Side-chain changes in a minibinder against a DUF4369 protein

The target was a DUF4369 domain-containing protein from Bacteroidota.

Target sequence: MKAFLVFVLLLTSGLSYGQKIRFKISNHKDTTVNLVRYFGKGLFYSDTAEMKNGIIEFDGSKQKAGILALFMPDQKMLEFVYNNEEISIEATYPDLMGTTKVKKSEENTVFIEYVRFMNSKLVQANNYRE

Starting minibinder: SKKFKERVKKLFEKMNDNSLITLFFIKSGYIYPFGEKEKKNPKDLTEEDEKELEKIIKKYSDSRSSIKEYILSKFEEFMKID

Predicted structure:
Amino acid sequence: MKAFLVFVLLLTSGLSYGQKIRFKISNHKDTTVNLVRYFGKGLFYSDTAEMKNGIIEFDGSKQKAGILALFMPDQKMLEFVYNNEEISIEATYPDLMGTTKVKKSEENTVFIEYVRFMNSKLVQANNYRE
Amino acid sequence: SKKFKERVKKLFEKMNDNSLITLFFIKSGYIYPFGEKEKKNPKDLTEEDEKELEKIIKKYSDSRSSIKEYILSKFEEFMKID
């Protein structure tokens, strides 16, 4: 269960301040969603929240800094960076990647632009090789 | 653009080790935040995973500067396409 994850993270996160992590996802019914995090080569469950009227909130004090993602019931993802700063992100289901708008977080404004750029270039490069 | 390049450099300077290590593995095909063709299936973190991940973090944290330079060089390489 997640208790072991919390134990290890508390040893390393005892000095961090948590911030609100908020999403507004348009065009989706109320549901339970997960927050996942990347850790080395793996992807791991970190928290769970309820989406009500498109609004999702996570408590950043429960999270270590890193690259995290909103994980939808159909496995669609919205990836972002958490570095102990407030986050407010909006998107429209089902195209979370293409419709992301960052309302709060200069770090994520740059991160989303970077990721979109890299993804477009990786697709271009793969088409050439294939 | 030159302004976009500078904003990305600042992003990487502020990133914690965990985030930089995650970006480093993107080159190896394990993680692509957007446009990924193969799904990643999250799992519950086990004690074995924690031990392995702690080793990975320690190994790559000593190389933070080199990892950052590598990620930037790949970004700059892609900026030259077109």

All structures and binding effects described here were computed, not measured.

The first variant, I81W in the binder's C-terminal tail, ranked about the same as the start. Isoleucine had touched target Q124 and made a backbone hydrogen bond to target K121. Tryptophan lay against both and target A125 but lacked the bond, possibly an even trade. The start remained the working design.

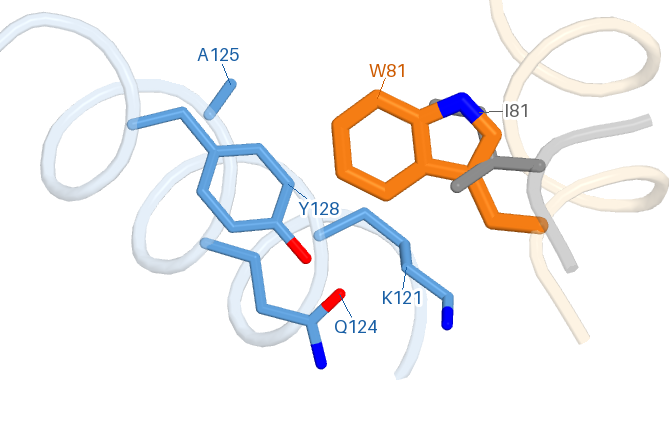
I81W near target K121, Q124, A125 and Y128, with the old side chain gray, the new one orange and target residues blue. Only one of the repeated predictions is pictured each time, with dashes for its possible hydrogen bonds; only those that persist from model to model count as bonds in the text.

Combining F12Y in helix 1 with K43M in the binder's long loop was predicted to impair binding severely. F12 had rested against target Y114, while K43 paired its backbone with target strand residues L43 and Y45 and touched F44 between them. The variant could not be placed reliably, so its contacts were unknown and neither change could be singled out.

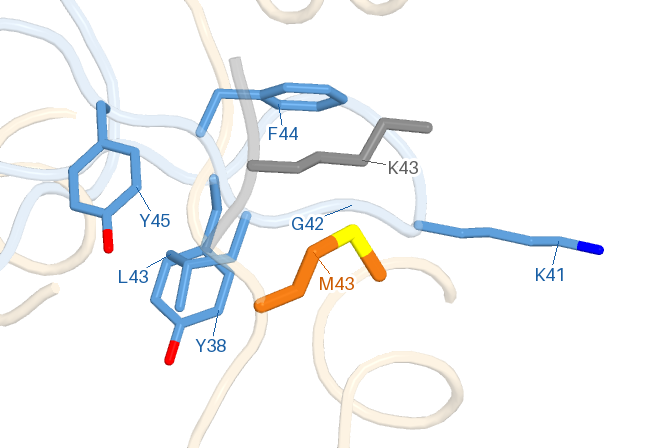
K43M laid onto the earlier design's pose, with target Y38, K41, L43, F44 and Y45.

D82E, at the binder's C-terminus, left the ranking essentially unchanged. Aspartate had formed a salt bridge with target K121 and a hydrogen bond with target Q124. The longer glutamate made only a backbone hydrogen bond to Q124, suggesting that the salt bridge contributed little.

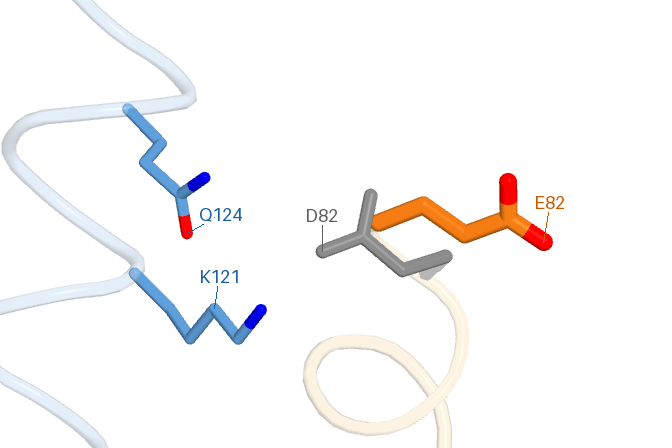
D82E beside target K121 and Q124.

F12A, alone in helix 1, ranked far worse. Alanine could not maintain phenylalanine's contact with target Y114. Elsewhere, binder N16 left target A65, and binder N18 picked up target F39 and G40. The ring probably helped seat the helix against the target's tyrosine, though it may also have supported the binder's own fold.

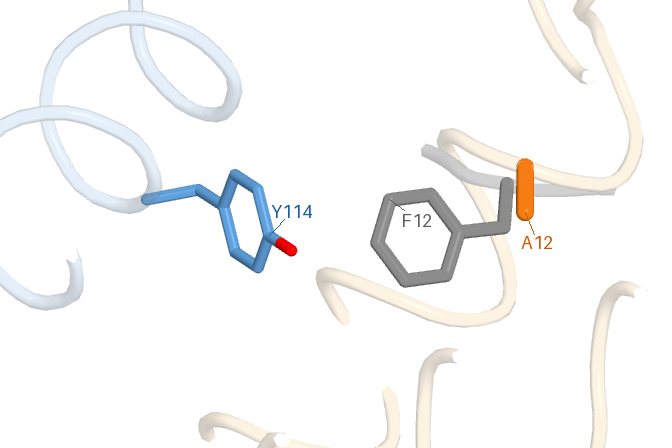
F12A facing target Y114.

For the loop changes N16L and L45F, the predicted effect was strongly negative. Binder N16 had sat against target A65, and binder L45 against target F44. No dependable binding arrangement emerged afterward, so contacts could not show whether the lost polar group, the added bulk or both were responsible.

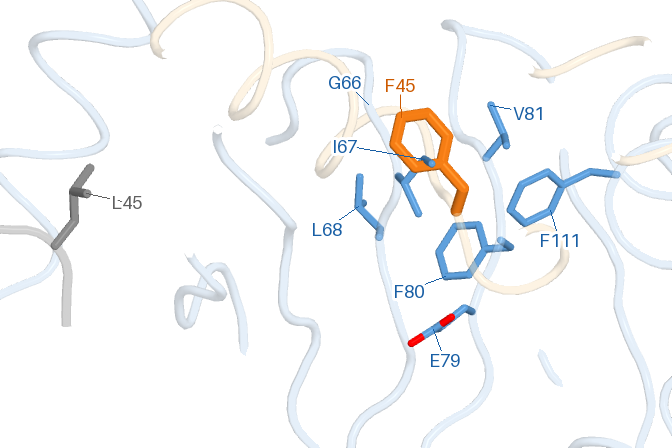
L45F superimposed on the earlier design's pose, with target residues including I67, E79, V81 and F111.

K14R in helix 1 plus D82N in the tail ranked level with the working design. Arginine only grazed target N83, where lysine had made a backbone hydrogen bond. Neutral N82 gave up the salt bridge to target K121 and bonded to target Q124 through its backbone. New contacts, from binder N18 to target F39 and binder P33 to target L122, may have compensated.

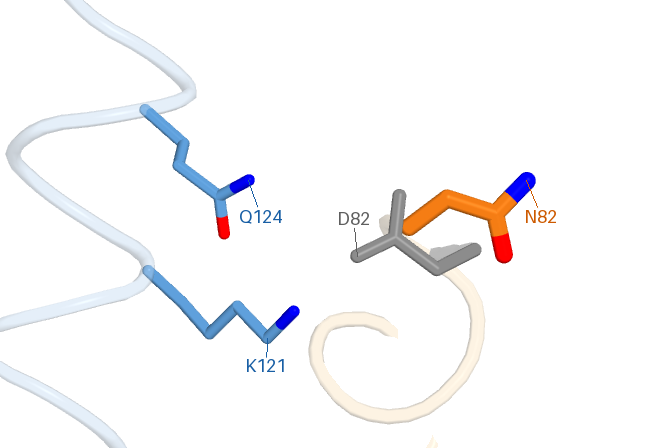
D82N alongside target K121 and Q124.

K14A was predicted to destabilize the complex greatly. The backbone bond to target N83 disappeared again, but this time the binder shifted and lost contacts at target A65 and F71. Since the arginine variant had tolerated losing that bond, a long or positively charged side chain probably mattered more than the bond did.

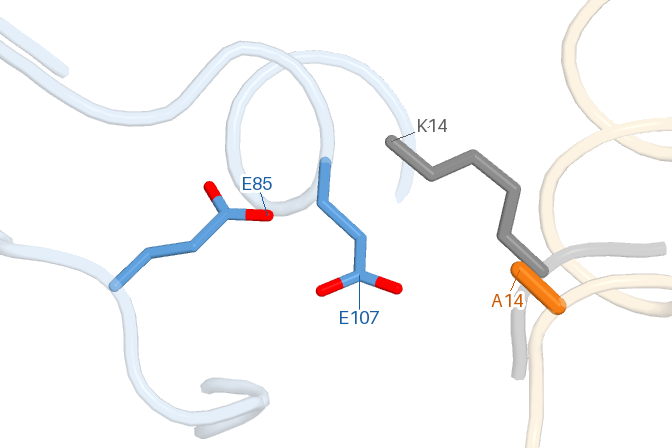
K14A with target E85 and E107.

L45M in the long loop and E54Q in helix 3 together made no appreciable difference to the ranking. Methionine, flexible and similar in size to leucine, preserved the hydrophobic contact with target F44. Binder position 54 had no consistent partner on the target before or after. The working design was still the starting sequence.

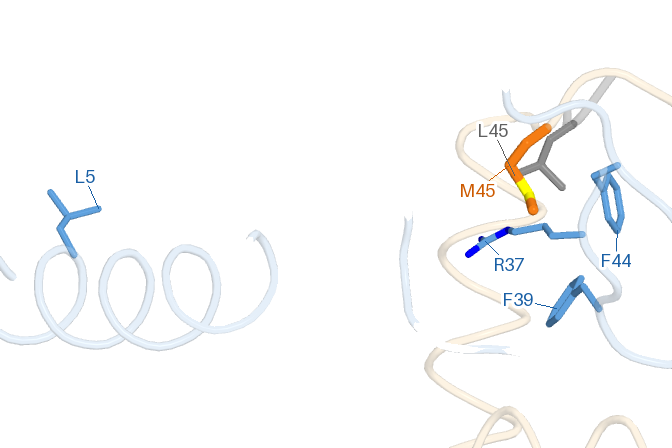
L45M near target L5, R37, F39 and F44.

L53I and F78M, both in helix 3, were predicted to improve binding, and both entered the working design. In this model, binder I53 kept target F39 but lost F44, while binder M78 kept target F117, M118 and K121 but lost L122. The gains lay elsewhere: binder N18 and S19 formed hydrogen bonds to the backbone of target A65 and I67, respectively. Reshaping these hydrophobic side chains may have let helix 2 settle in, but neither change was tested alone.

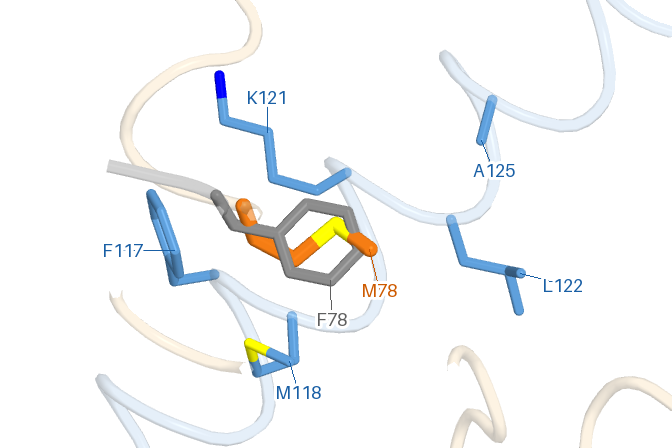
F78M among target F117, M118, K121, L122 and A125.

The predicted effect of K40R in the long loop was neutral. Lysine had only brushed target L43, whereas arginine leaned on target M77 with the same charge. Meanwhile binder F34 lost target F111 and V115, perhaps cancelling any benefit, and the change was not kept.

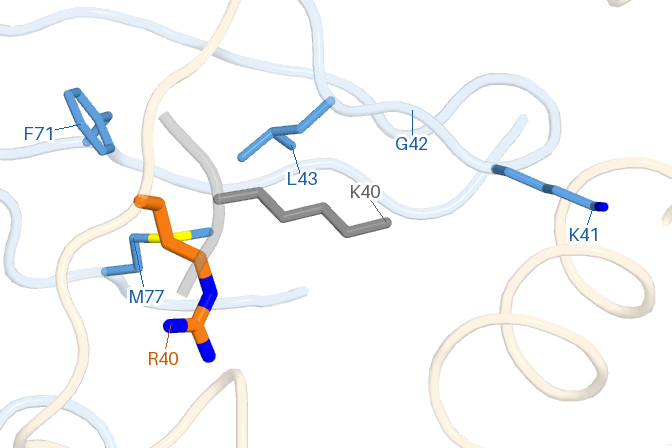
K40R with target K41, G42, L43, F71 and M77.

A variant with F34M and P42N, both in the long loop, ranked worse. F34 had nestled among target Y38, I67, E79, F111 and V115, but methionine merely skimmed target N119. P42 had fitted against target V36, L43, Y45 and F71, and asparagine held none of them. Both largely hydrophobic patches plausibly suited a rigid, nonpolar ring, although the cost could not be divided between the changes.

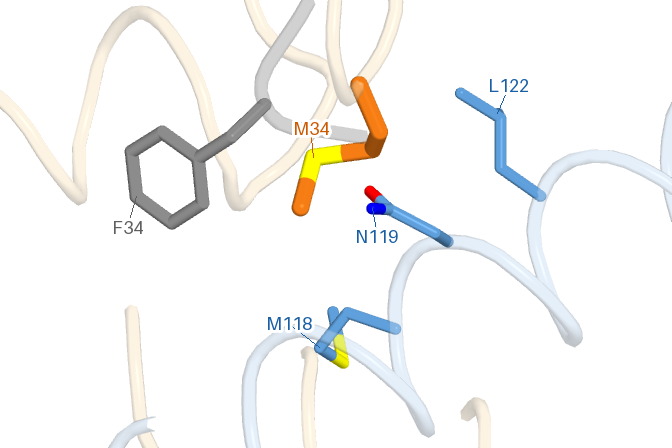
F34M with the old binder laid onto the new pose, near target M118, N119 and L122.

K27Y in helix 2 was predicted to stabilize the complex and joined the working design. Lysine had scarcely reached target Y114 and M118, while tyrosine rested against both. An aromatic ring offers a broad face to tyrosine and methionine neighbors, which probably suited this patch better than a charged chain. Binder N16 also gained a hydrogen bond to the backbone of target Y82, though binder M15 lost target F111.

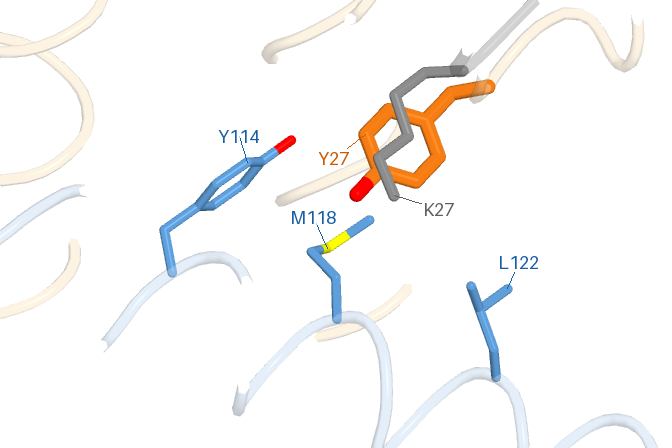
K27Y next to target Y114, M118 and L122.

With P33L in the long loop and K74F in helix 3, the design ranked far worse. Leucine lost proline's contact with target L122. Phenylalanine engaged target M118 and L122, where lysine had only grazed M118, and the contacts of binder N16 and N18 rearranged. Losing proline's rigidity may have loosened the loop, or the new ring may have displaced it; the pair left this unresolved.

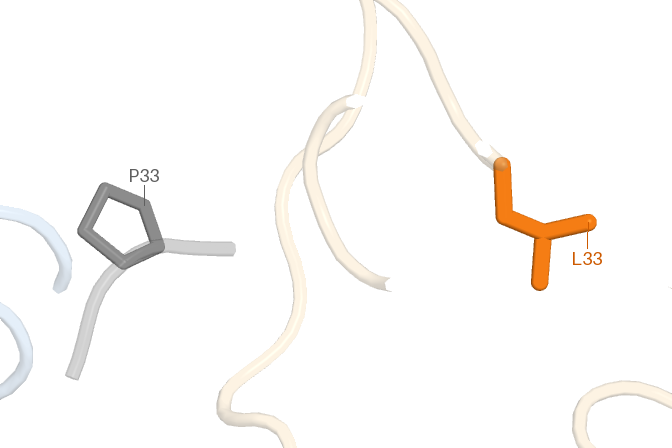
P33L with the old binder laid onto the new pose and no target residue close enough to draw.

N16S, in the loop after helix 1, together with D82N in the tail, had little predicted effect on binding. Serine stayed against target A65 but dropped the hydrogen bond to the backbone of target Y82, which therefore seemed dispensable. Binder position 82 hardly reached the target in either form.

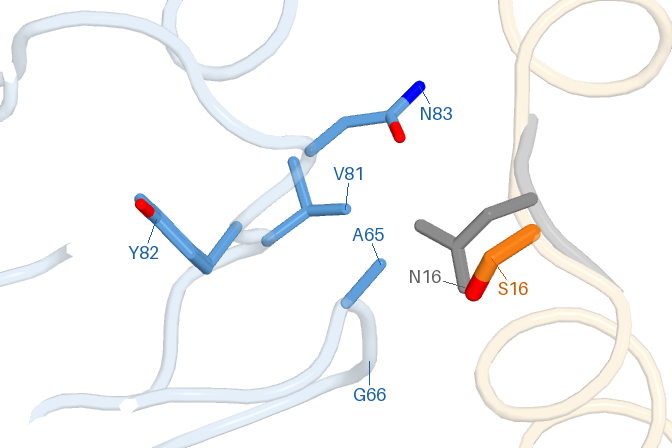
N16S near target A65, G66, V81, Y82 and N83.

F75L in helix 3 ranked on a par with the working design and was not adopted. Leucine met the same target residues as phenylalanine, Y114, F117 and M118, so hydrophobic bulk apparently sufficed here without an aromatic ring.

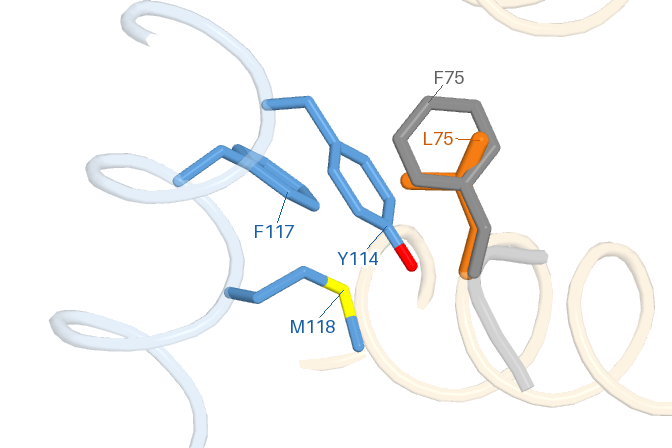
F75L facing target Y114, F117 and M118.

L23I in helix 2 was predicted neither to improve nor to impair binding noticeably. Both isomers touched target I67 and Y114, suggesting that the position of the branch mattered little. Binder K40 gained a salt bridge to target E79, while binder E50 lost one to target K64.

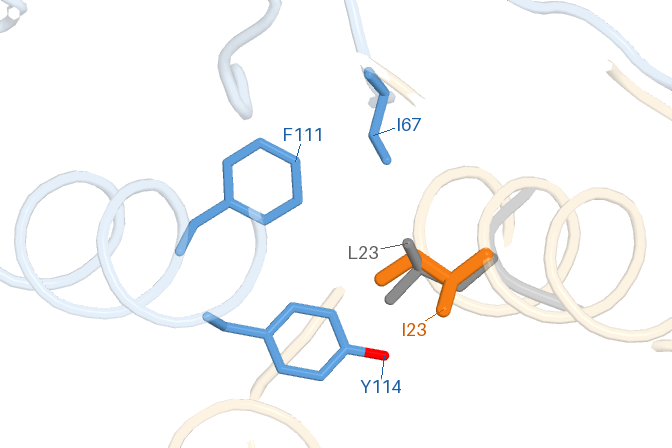
L23I beside target I67, F111 and Y114.

The best design overall carried K27Y, L53I and F78M. It ranked far better than the start, and its interface was predicted with confidence.

Final sequence: SKKFKERVKKLFEKMNDNSLITLFFIYSGYIYPFGEKEKKNPKDLTEEDEKEIEKIIKKYSDSRSSIKEYILSKFEEMMKID

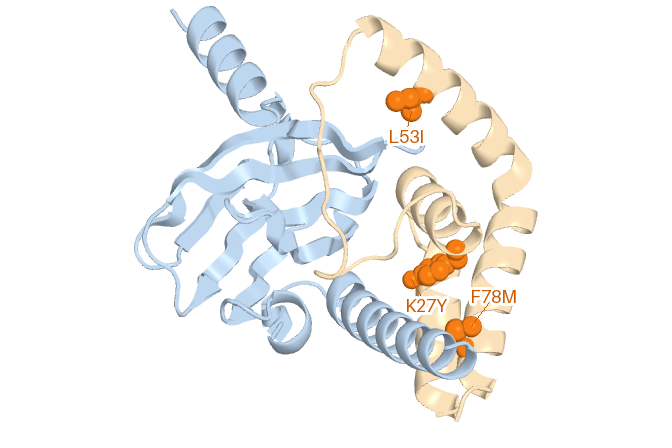
The final complex, with the target pale blue, the binder pale orange and side chains that differ from the start as orange spheres.

For this target, the predictions favored hydrophobic cover over its helix bearing Y114, F117 and M118. On the binder, that meant aromatic rings at 12 and 27, phenylalanine or leucine at 75, and methionine at 78, tested only alongside I53. Target F39 and F44 were met by medium-sized nonpolar side chains at binder 45 and 53. Around target A65 and I67, the small polar binder residues N18 and S19 bonded to the backbone, with leucine or isoleucine nearby at 23. In the binder's long loop, the favored design kept the rings of P33, F34 and P42 and the backbone pairing at K43, though these were only changed in pairs.

The predictions argued against alanine at binder 12 or 14, the latter apparently needing a long, basic side chain. They also disfavored the pairs F12Y/K43M, N16L/L45F, F34M/P42N and P33L/K74F, each of which altered a binder loop residue touching the target. Changes to the binder's tail brought no predicted gain.